# Side-chain replacements in a nanobody modelled against At5g54067

The target is the B3 domain-containing protein At5g54067, from Brassicaceae.

Target sequence: MNYNDPLEPAMIITKVLSKSDIVGNVVLPKAEVMSVLTRMNVNDQDLLNGVEVQVDDIMEDDLYTVTLKVSGIDKPKYYFGTGWSTMKHSLDLSEGDVLKLYWSHLDNKFVVLNFQYSVLPLMIPV

Starting nanobody, numbered sequentially along the chain: QVQLVESGGGLVQAGGSLRLSCAASGFTFGALWVYWYRQAPGKEREWVAAIFTADGDTEYADSVKGRFTISRDNAKNTVYLQMNSLKPEDTAVYYCYVRDGDKYWGQGTQVTVSA

Backbone model:
């Protein structure tokens, strides 16, 4: 991936980490996860069981494996299960830190956005 | 072996309070929706309240809003239902329920509210 290319805003997840995200599992913003899921080629049953995804910190050449999961039907919660504890400690994340992830469809992985980047303009409704 | 065990039920006068507990063993609540349901004699089981254990987000049935409070203590792997201003129509067996791949029900705890 060439990180100098503009990023699709629909493929970015941004989370300001809460105390519960650090103590336990990170809960991801529903709307942004649903936007990313349009490009991930996963089905609903896979998310209920958990989908292993790679998270790449390309600037530090570190690669993490986490499980993306969903719980609930009427009010779904999207979160990282297995692997989150290792990733958050390796990235030295604390309450109040901003976690930004970009879904690279071509590389089939998340990329940690800890570098300067450009974002494509939002679509203007006709 | 996954188990859910409810406790804290009993007999109470209308206007009184009870606190129910749902303790899990064989798995950790961690990050999932935990539900309370109840079933009165001759009626279908109905949803009461739910909590997402990771962030503490809650939902309530209209019939209990403002009177019941669901909470969790992840260190004890336990979810609670605080029931205040109890009414005779709250009389039921109360069940804890989770879906973690499979569906799991507790055995229930009886709540009886006398007039």
């Amino acid at each position: 991936m060439n990180y100098n290319d503009p990023l699709e805003p629909a493929m970015i997840i941004t989370k300001v980490l809460s105390k519960s995200d650090i103590v336990g599992n990170v809960v991801l913003p529903k709307a942004e996860v649903m936007s990313v899921l349009t490009r991930m080629n996963v089905n609903d049953q896979d998310l209920l069981n958990g989908v292993e995804v790679q998270v790449d910190d390309i600037m530090e050449d570190d690669l993490y494996t986490v499980t993306l999961k969903v719980s609930g039907i009427d009010k779904p919660k999207y979160y990282f299960g297995t692997g989150w504890s290792t990733m958050k400690h390796s990235l030295d994340l604390s309450e109040g830190d901003v976690l930004k992830l970009y879904w690279s469809h071509l590389d089939n992985k998340f990329v940690v956005l800890n570098f300067q980047y450009s974002v494509l303009p939002l679509m203007i409704p006709v | 072996q996954v188990q859910l065990v409810e406790s804290g039920g009993g007999l109470v006068q209308a206007g009184g309070s009870l606190r129910l507990s749902c303790a899990a063993s064989g798995f950790t609540f961690g990050a999932l929706w935990v539900y309370w349901y109840r079933q009165a004699p001759g009626k279908e089981r109905e949803w009461v309240a739910a909590i997402f254990t990771a962030d503490g987000d809650t939902e309530y049935a209209d019939s209990v809003k403002g009177r019941f409070t669901i909470s969790r203590d992840n260190a004890k792997n336990t979810v609670y239902l605080q029931m205040n201003s109890l009414k005779p129509e709250d009389t039921a067996v109360y069940y804890c329920y989770v879906r973690d791949g499979d569906k799991y029900w507790g055995q229930g705890t009886q709540v009886t509210v006398s007039a």

All structures and outcomes here are computed predictions, and none has been tested experimentally.

## 1. L32I + D57E + R99Q

Together, L32I + D57E + R99Q are predicted to boost binding, and this mutant becomes the best design so far. In CDR2, D57 forms salt bridges with target K75 and K77, whereas the longer E57 pairs with K77 alone. In CDR3, R99 has no stable partner, while the neutral Q99 grazes target L48. Position 32 in CDR1 brushes target S71 with either side chain. The gain cannot be assigned to any one replacement.

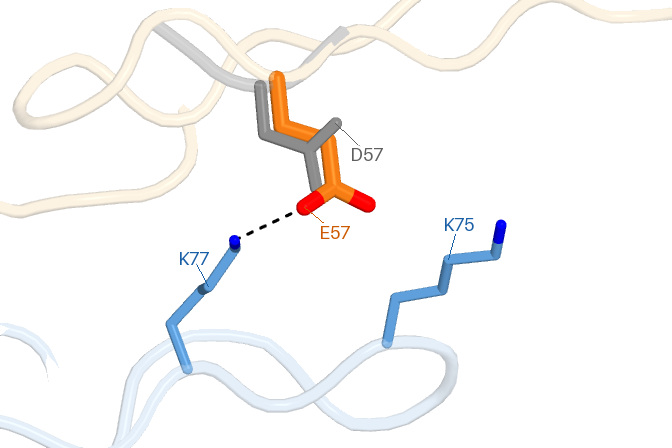
D57E beside target K75 and K77, with the old side chain in gray, the new one in orange and target residues in blue. Only one of the repeated predictions is pictured each time, with dashes for its possible hydrogen bonds; the text goes by what most predictions agree on, which may be fewer bonds.

## 2. E57V

With E57V, the modelled interaction gets much weaker, and the nanobody can no longer be placed reliably on the target. E57 lies against target K77 and pairs with its positive charge. Valine is short, branched and uncharged, so the loss probably reflects the need for an acidic partner beside this lysine. E57 stays.

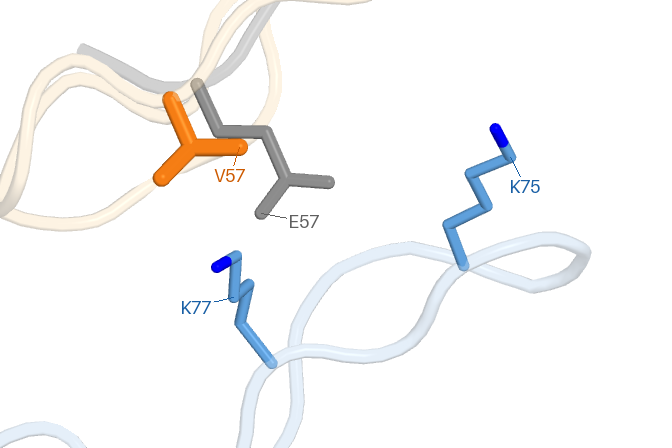
E57V with target K75 and K77.

## 3. A31G

A31G gives a far poorer predicted binder, with no dependable binding geometry, and is discarded. In CDR1, A31 rests against target N25 and Y79 and forms a backbone hydrogen bond to Y79. Glycine keeps the backbone atoms, but removing the methyl group may both leave a gap and loosen the loop.

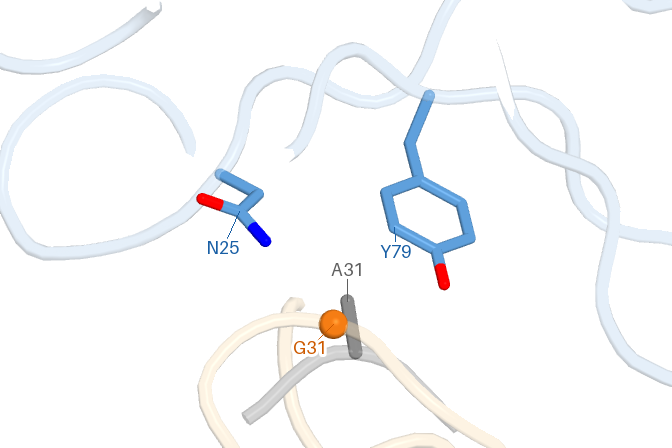
A31G with target N25 and Y79.

## 4. A31L

A31L is predicted to diminish binding sharply, so alanine is retained. Leucine still meets target N25 and Y79, but the backbone hydrogen bond to Y79 disappears. The larger side chain may hold CDR1 away from the target strand, which suggests that this site has little spare room.

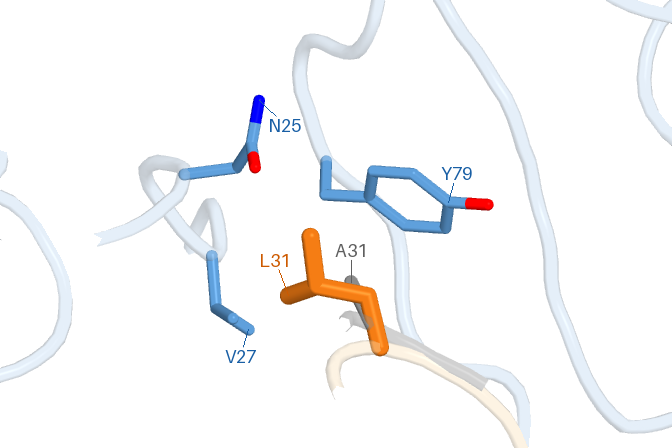
A31L with target N25, V27 and Y79.

## 5. A31S + Y35D + A54G

The combination A31S + Y35D + A54G makes the modelled interaction much weaker and is dropped. S31 preserves the contacts of alanine and adds a hydrogen bond to target N25, while binder F52 gains contact with target Y79. However, D35 gives up the light touch of Y35 on target G72 and I73, and G54 in CDR2 loses that of A54 on target V27, grazing only S20. The mutant cannot show which replacement is responsible, or whether serine alone would be tolerated.

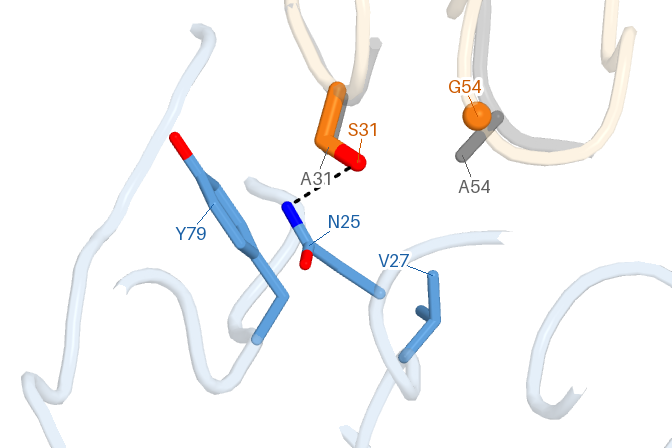
A31S and A54G with target N25, V27 and Y79.

## 6. G30F

G30F yields a better predicted binder and is carried forward. Like the glycine before it, F30 in CDR1 only skims target N25. Elsewhere, binder A54 gains a backbone hydrogen bond to target S20, and binder A31 loses its packing against N25. The ring's own contacts do not explain the gain, which may instead come from replacing a flexible glycine and so steadying the loop.

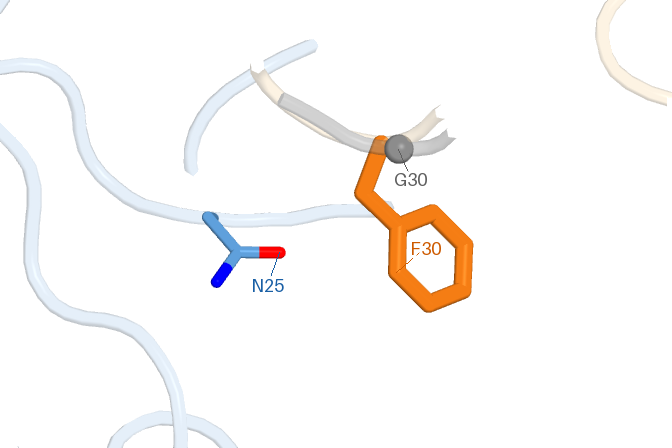
G30F beside target N25.

## 7. W33L

Predicted binding falls steeply with W33L, and no reliable complex emerges. W33 in CDR1 lies against target S71, G72, K75 and K77. It also forms a hydrogen bond from its backbone to S71, and another to the backbone of K75. Leucine has neither the broad face nor the ring NH of tryptophan, and probably cannot serve this stretch of strand and loop. W33 is kept.

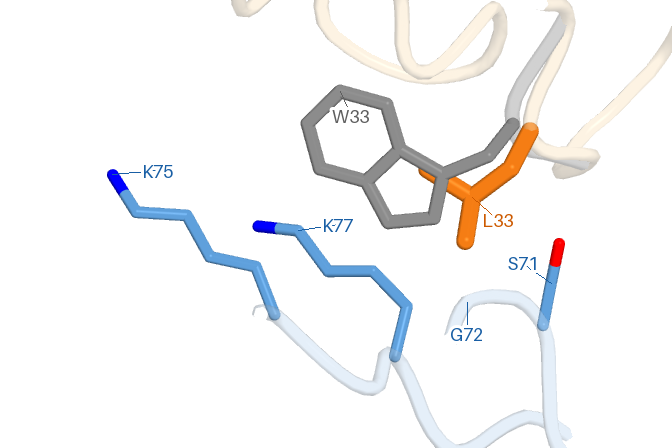
W33L with target S71, G72, K75 and K77, the mutant laid onto the earlier design's pose.

## 8. E57D

The reversion E57D is predicted to diminish binding, so glutamate remains. In the best design so far, E57 reaches both target K75 and K77. D57 keeps these salt bridges and also packs against K77. Binder A31 and F52 gain contact with target N25 and Y79, respectively, but binder A54 loses its hydrogen bond to target S20. The contacts offer no clear explanation, although the shorter acid may reach the lysines only by shifting CDR2.

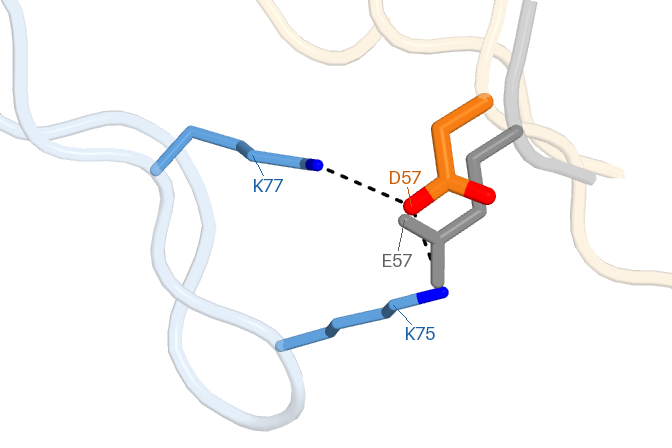
E57D with target K75 and K77.

## 9. F30T

F30T leaves predicted binding essentially unchanged, and F30 stays. Both residues make only glancing contact with target N25. Binder A31 and E57 gain packing against target N25 and K77, respectively, while binder W33 loses its packing on target K75 and binder A54 its hydrogen bond to target S20. Neither that bond nor an aromatic ring at position 30 therefore seems essential.

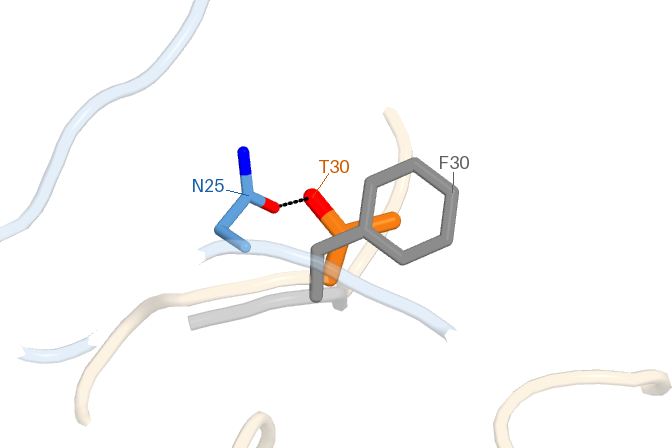
F30T beside target N25.

## 10. Y35R

Y35R produces a much poorer predicted binder and is not adopted. Y35 lightly touches target G72 and I73, whereas arginine forms a salt bridge with target D74. The surrounding interface rearranges: binder F30, F52 and D55 gain contact with target N25, S71 and V27, respectively, while binder W33, F52 and Q99 lose contact with target G72, V27 and L48. The new charge pair apparently comes at the expense of a better overall fit.

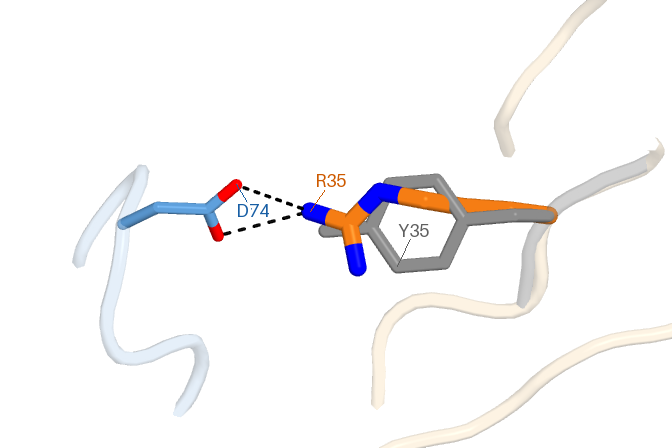
Y35R with target D74, the old binder laid onto the new pose.

## 11. A31G

When A31G is made in the design carrying F30, the modelled interaction again gets far weaker, and alanine stays. The packing and backbone hydrogen bond of A31 with target Y79 dwindle to a faint touch. Binder I32 settles against target S71, but binder A54 loses its bond to target S20. The methyl group seems to help seat CDR1 in this background too.

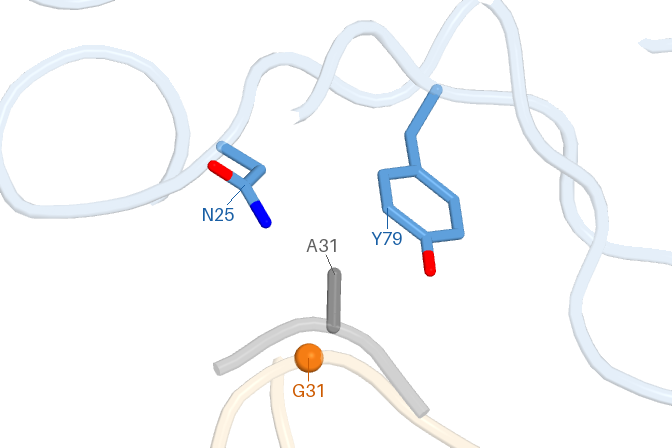
A31G in the F30 background, with target N25 and Y79.

## 12. A54Y

A54Y is predicted to boost binding, making this mutant the best design so far. A54 offers only a backbone hydrogen bond to target S20. Tyrosine packs against target S20 and D21, both in a helix, and against V27, and it hydrogen-bonds to target K15, S18 and D21. A ring tipped with a hydroxyl plausibly suits this largely polar patch, covering surface while supplying a bonding partner. The gain comes despite the loss of binder A31's hydrogen bond to target Y79 and binder D55's salt bridge with target K77.

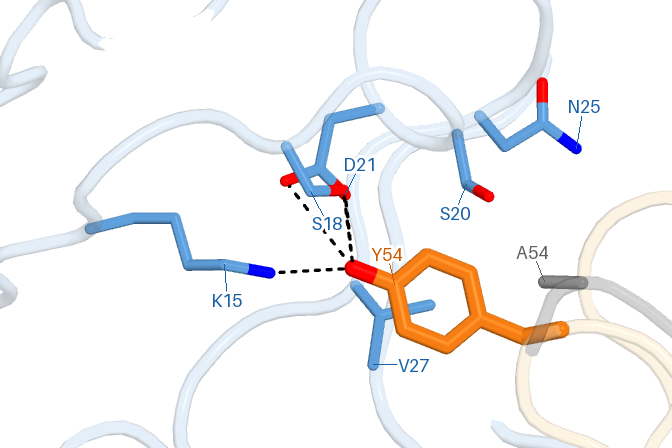
A54Y with target K15, S18, S20, D21, N25 and V27.

## 13. A31Y

A31Y greatly weakens the modelled interaction, leaving the nanobody without a well-defined position, and is rejected. A31 still packs against target Y79 in the best design so far, and a tyrosine is probably too bulky for that space. Taken with the glycine and leucine mutants, this points to a close fit around a single methyl group.

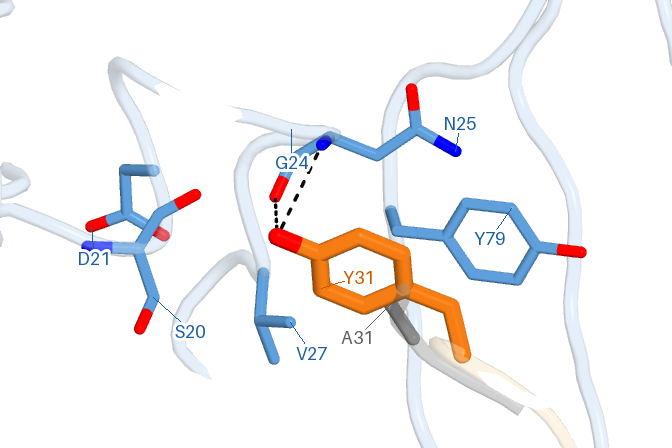
A31Y with target S20, D21, G24, N25, V27 and Y79.

## 14. Y54G

With Y54G, the nanobody is a far poorer predicted binder, so tyrosine is retained. The hydrogen bonds to target K15, S18 and D21 vanish along with the ring's packing, leaving only slight contact with target S20. Binder D55 recovers its salt bridge with target K77, but this appears to be little compensation for uncovering the patch.

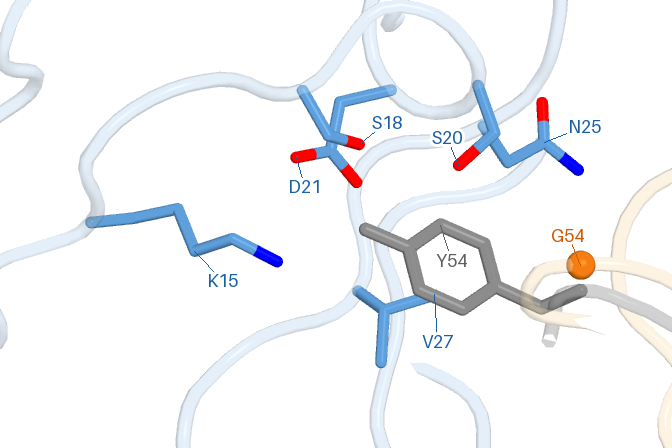
Y54G with target K15, S18, S20, D21, N25 and V27.

## 15. F30R + Y54G + E57G

F30R + Y54G + E57G is predicted to diminish binding severely, gives no trustworthy complex and is set aside. It removes the ring of F30, which now lies against target G24 and N25, the polar network of Y54, and the salt bridges of E57 with target K75 and K77. Since Y54G is very damaging alone, the result says little about arginine at position 30.

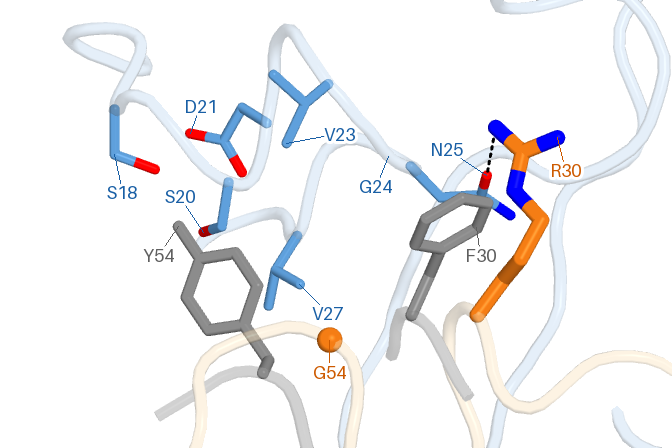
Y54G and F30R with target S18, S20, D21, V23, G24, N25 and V27.

## 16. F30Y

Predicted binding holds about level with F30Y, and phenylalanine remains. F30 packs against target G24 and N25, while tyrosine keeps only the G24 contact. The added hydroxyl finds no hydrogen-bond partner on the target, and the packing against N25 seems dispensable.

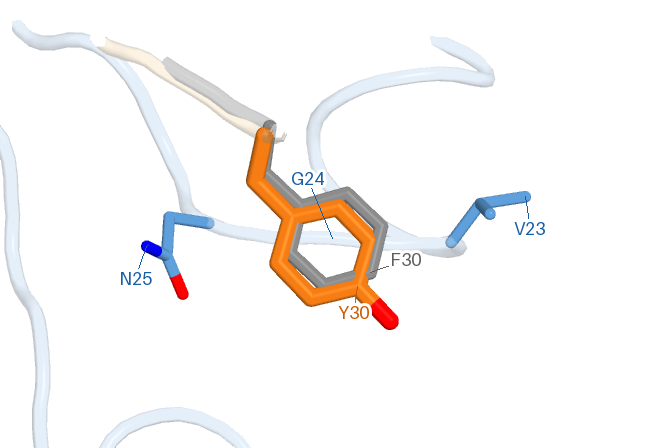
F30Y with target V23, G24 and N25.

## 17. F30Q

F30Q is neither a better nor a poorer predicted binder to any clear degree, so F30 again stays. Glutamine also rests on target G24 and gives up N25. That aromatic and polar residues perform alike supports the inference that the main benefit at position 30 lies in replacing glycine.

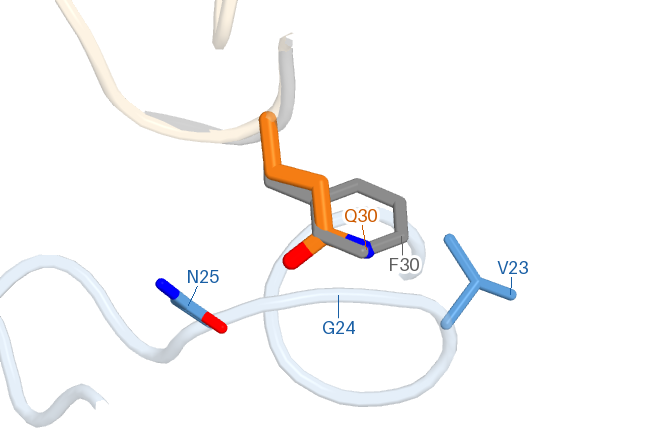
F30Q with target V23, G24 and N25.

## 18. I32P

The modelled interaction gets much weaker with I32P, which is not kept. Isoleucine and proline both just brush target S71, and binder A31 even regains contact with target N25, so the contacts do not account for the loss. Proline restricts the backbone and lacks an amide hydrogen, and it may distort CDR1 between A31 and W33.

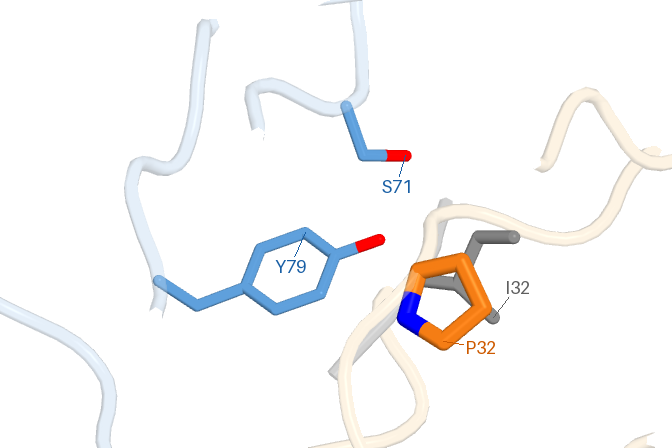
I32P with target S71 and Y79.

## The final design and what the target favors

The best design overall is mutant 12, which carries G30F + L32I + A54Y + D57E + R99Q. It is a far better predicted binder than the starting nanobody, and its interface is modelled with confidence.

Final sequence: QVQLVESGGGLVQAGGSLRLSCAASGFTFFAIWVYWYRQAPGKEREWVAAIFTYDGETEYADSVKGRFTISRDNAKNTVYLQMNSLKPEDTAVYYCYVQDGDKYWGQGTQVTVSA

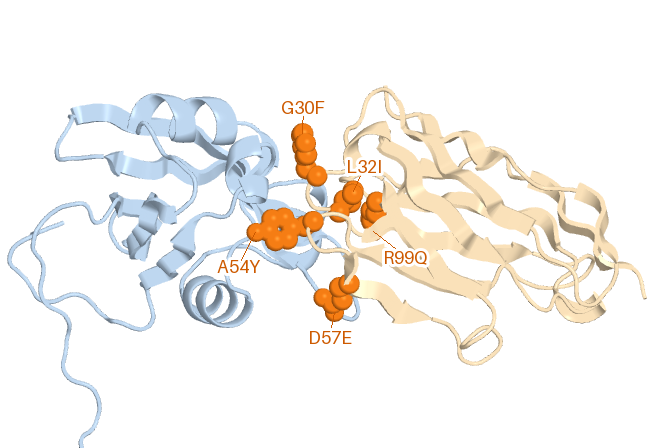
The whole final complex, with the target in pale blue, the binder in pale orange and the side chains that differ from the start as orange spheres.

The predictions favor an interface carried by binder positions 31, 33, 54 and 57. Position 31 calls for alanine, fitted against target Y79. Position 33 calls for tryptophan, spanning target S71, G72, K75 and K77. At 54, tyrosine is the best of the residues tried, combining packing with hydrogen bonds around target K15, S18, S20, D21 and V27. At 57, an acid should face target K75 and K77, with glutamate preferred to aspartate.

Other contacts support this core, though none is tested in isolation. Binder F52 packs against target V27 and K77, and binder E59 pairs with target K75. In CDR3, D100 pairs with target K69, while Q99 and the backbone of G101 engage target L48. Binder position 30 is permissive, with phenylalanine, threonine, tyrosine and glutamine performing similarly.

On the binder, the predictions argue against glycine at 30, 31 or 54, bulky residues at 31, proline at 32, leucine at 33, arginine at 35 and valine at 57. They favor preserving the fit of CDR1 and CDR2 over adding an isolated salt bridge that disturbs it.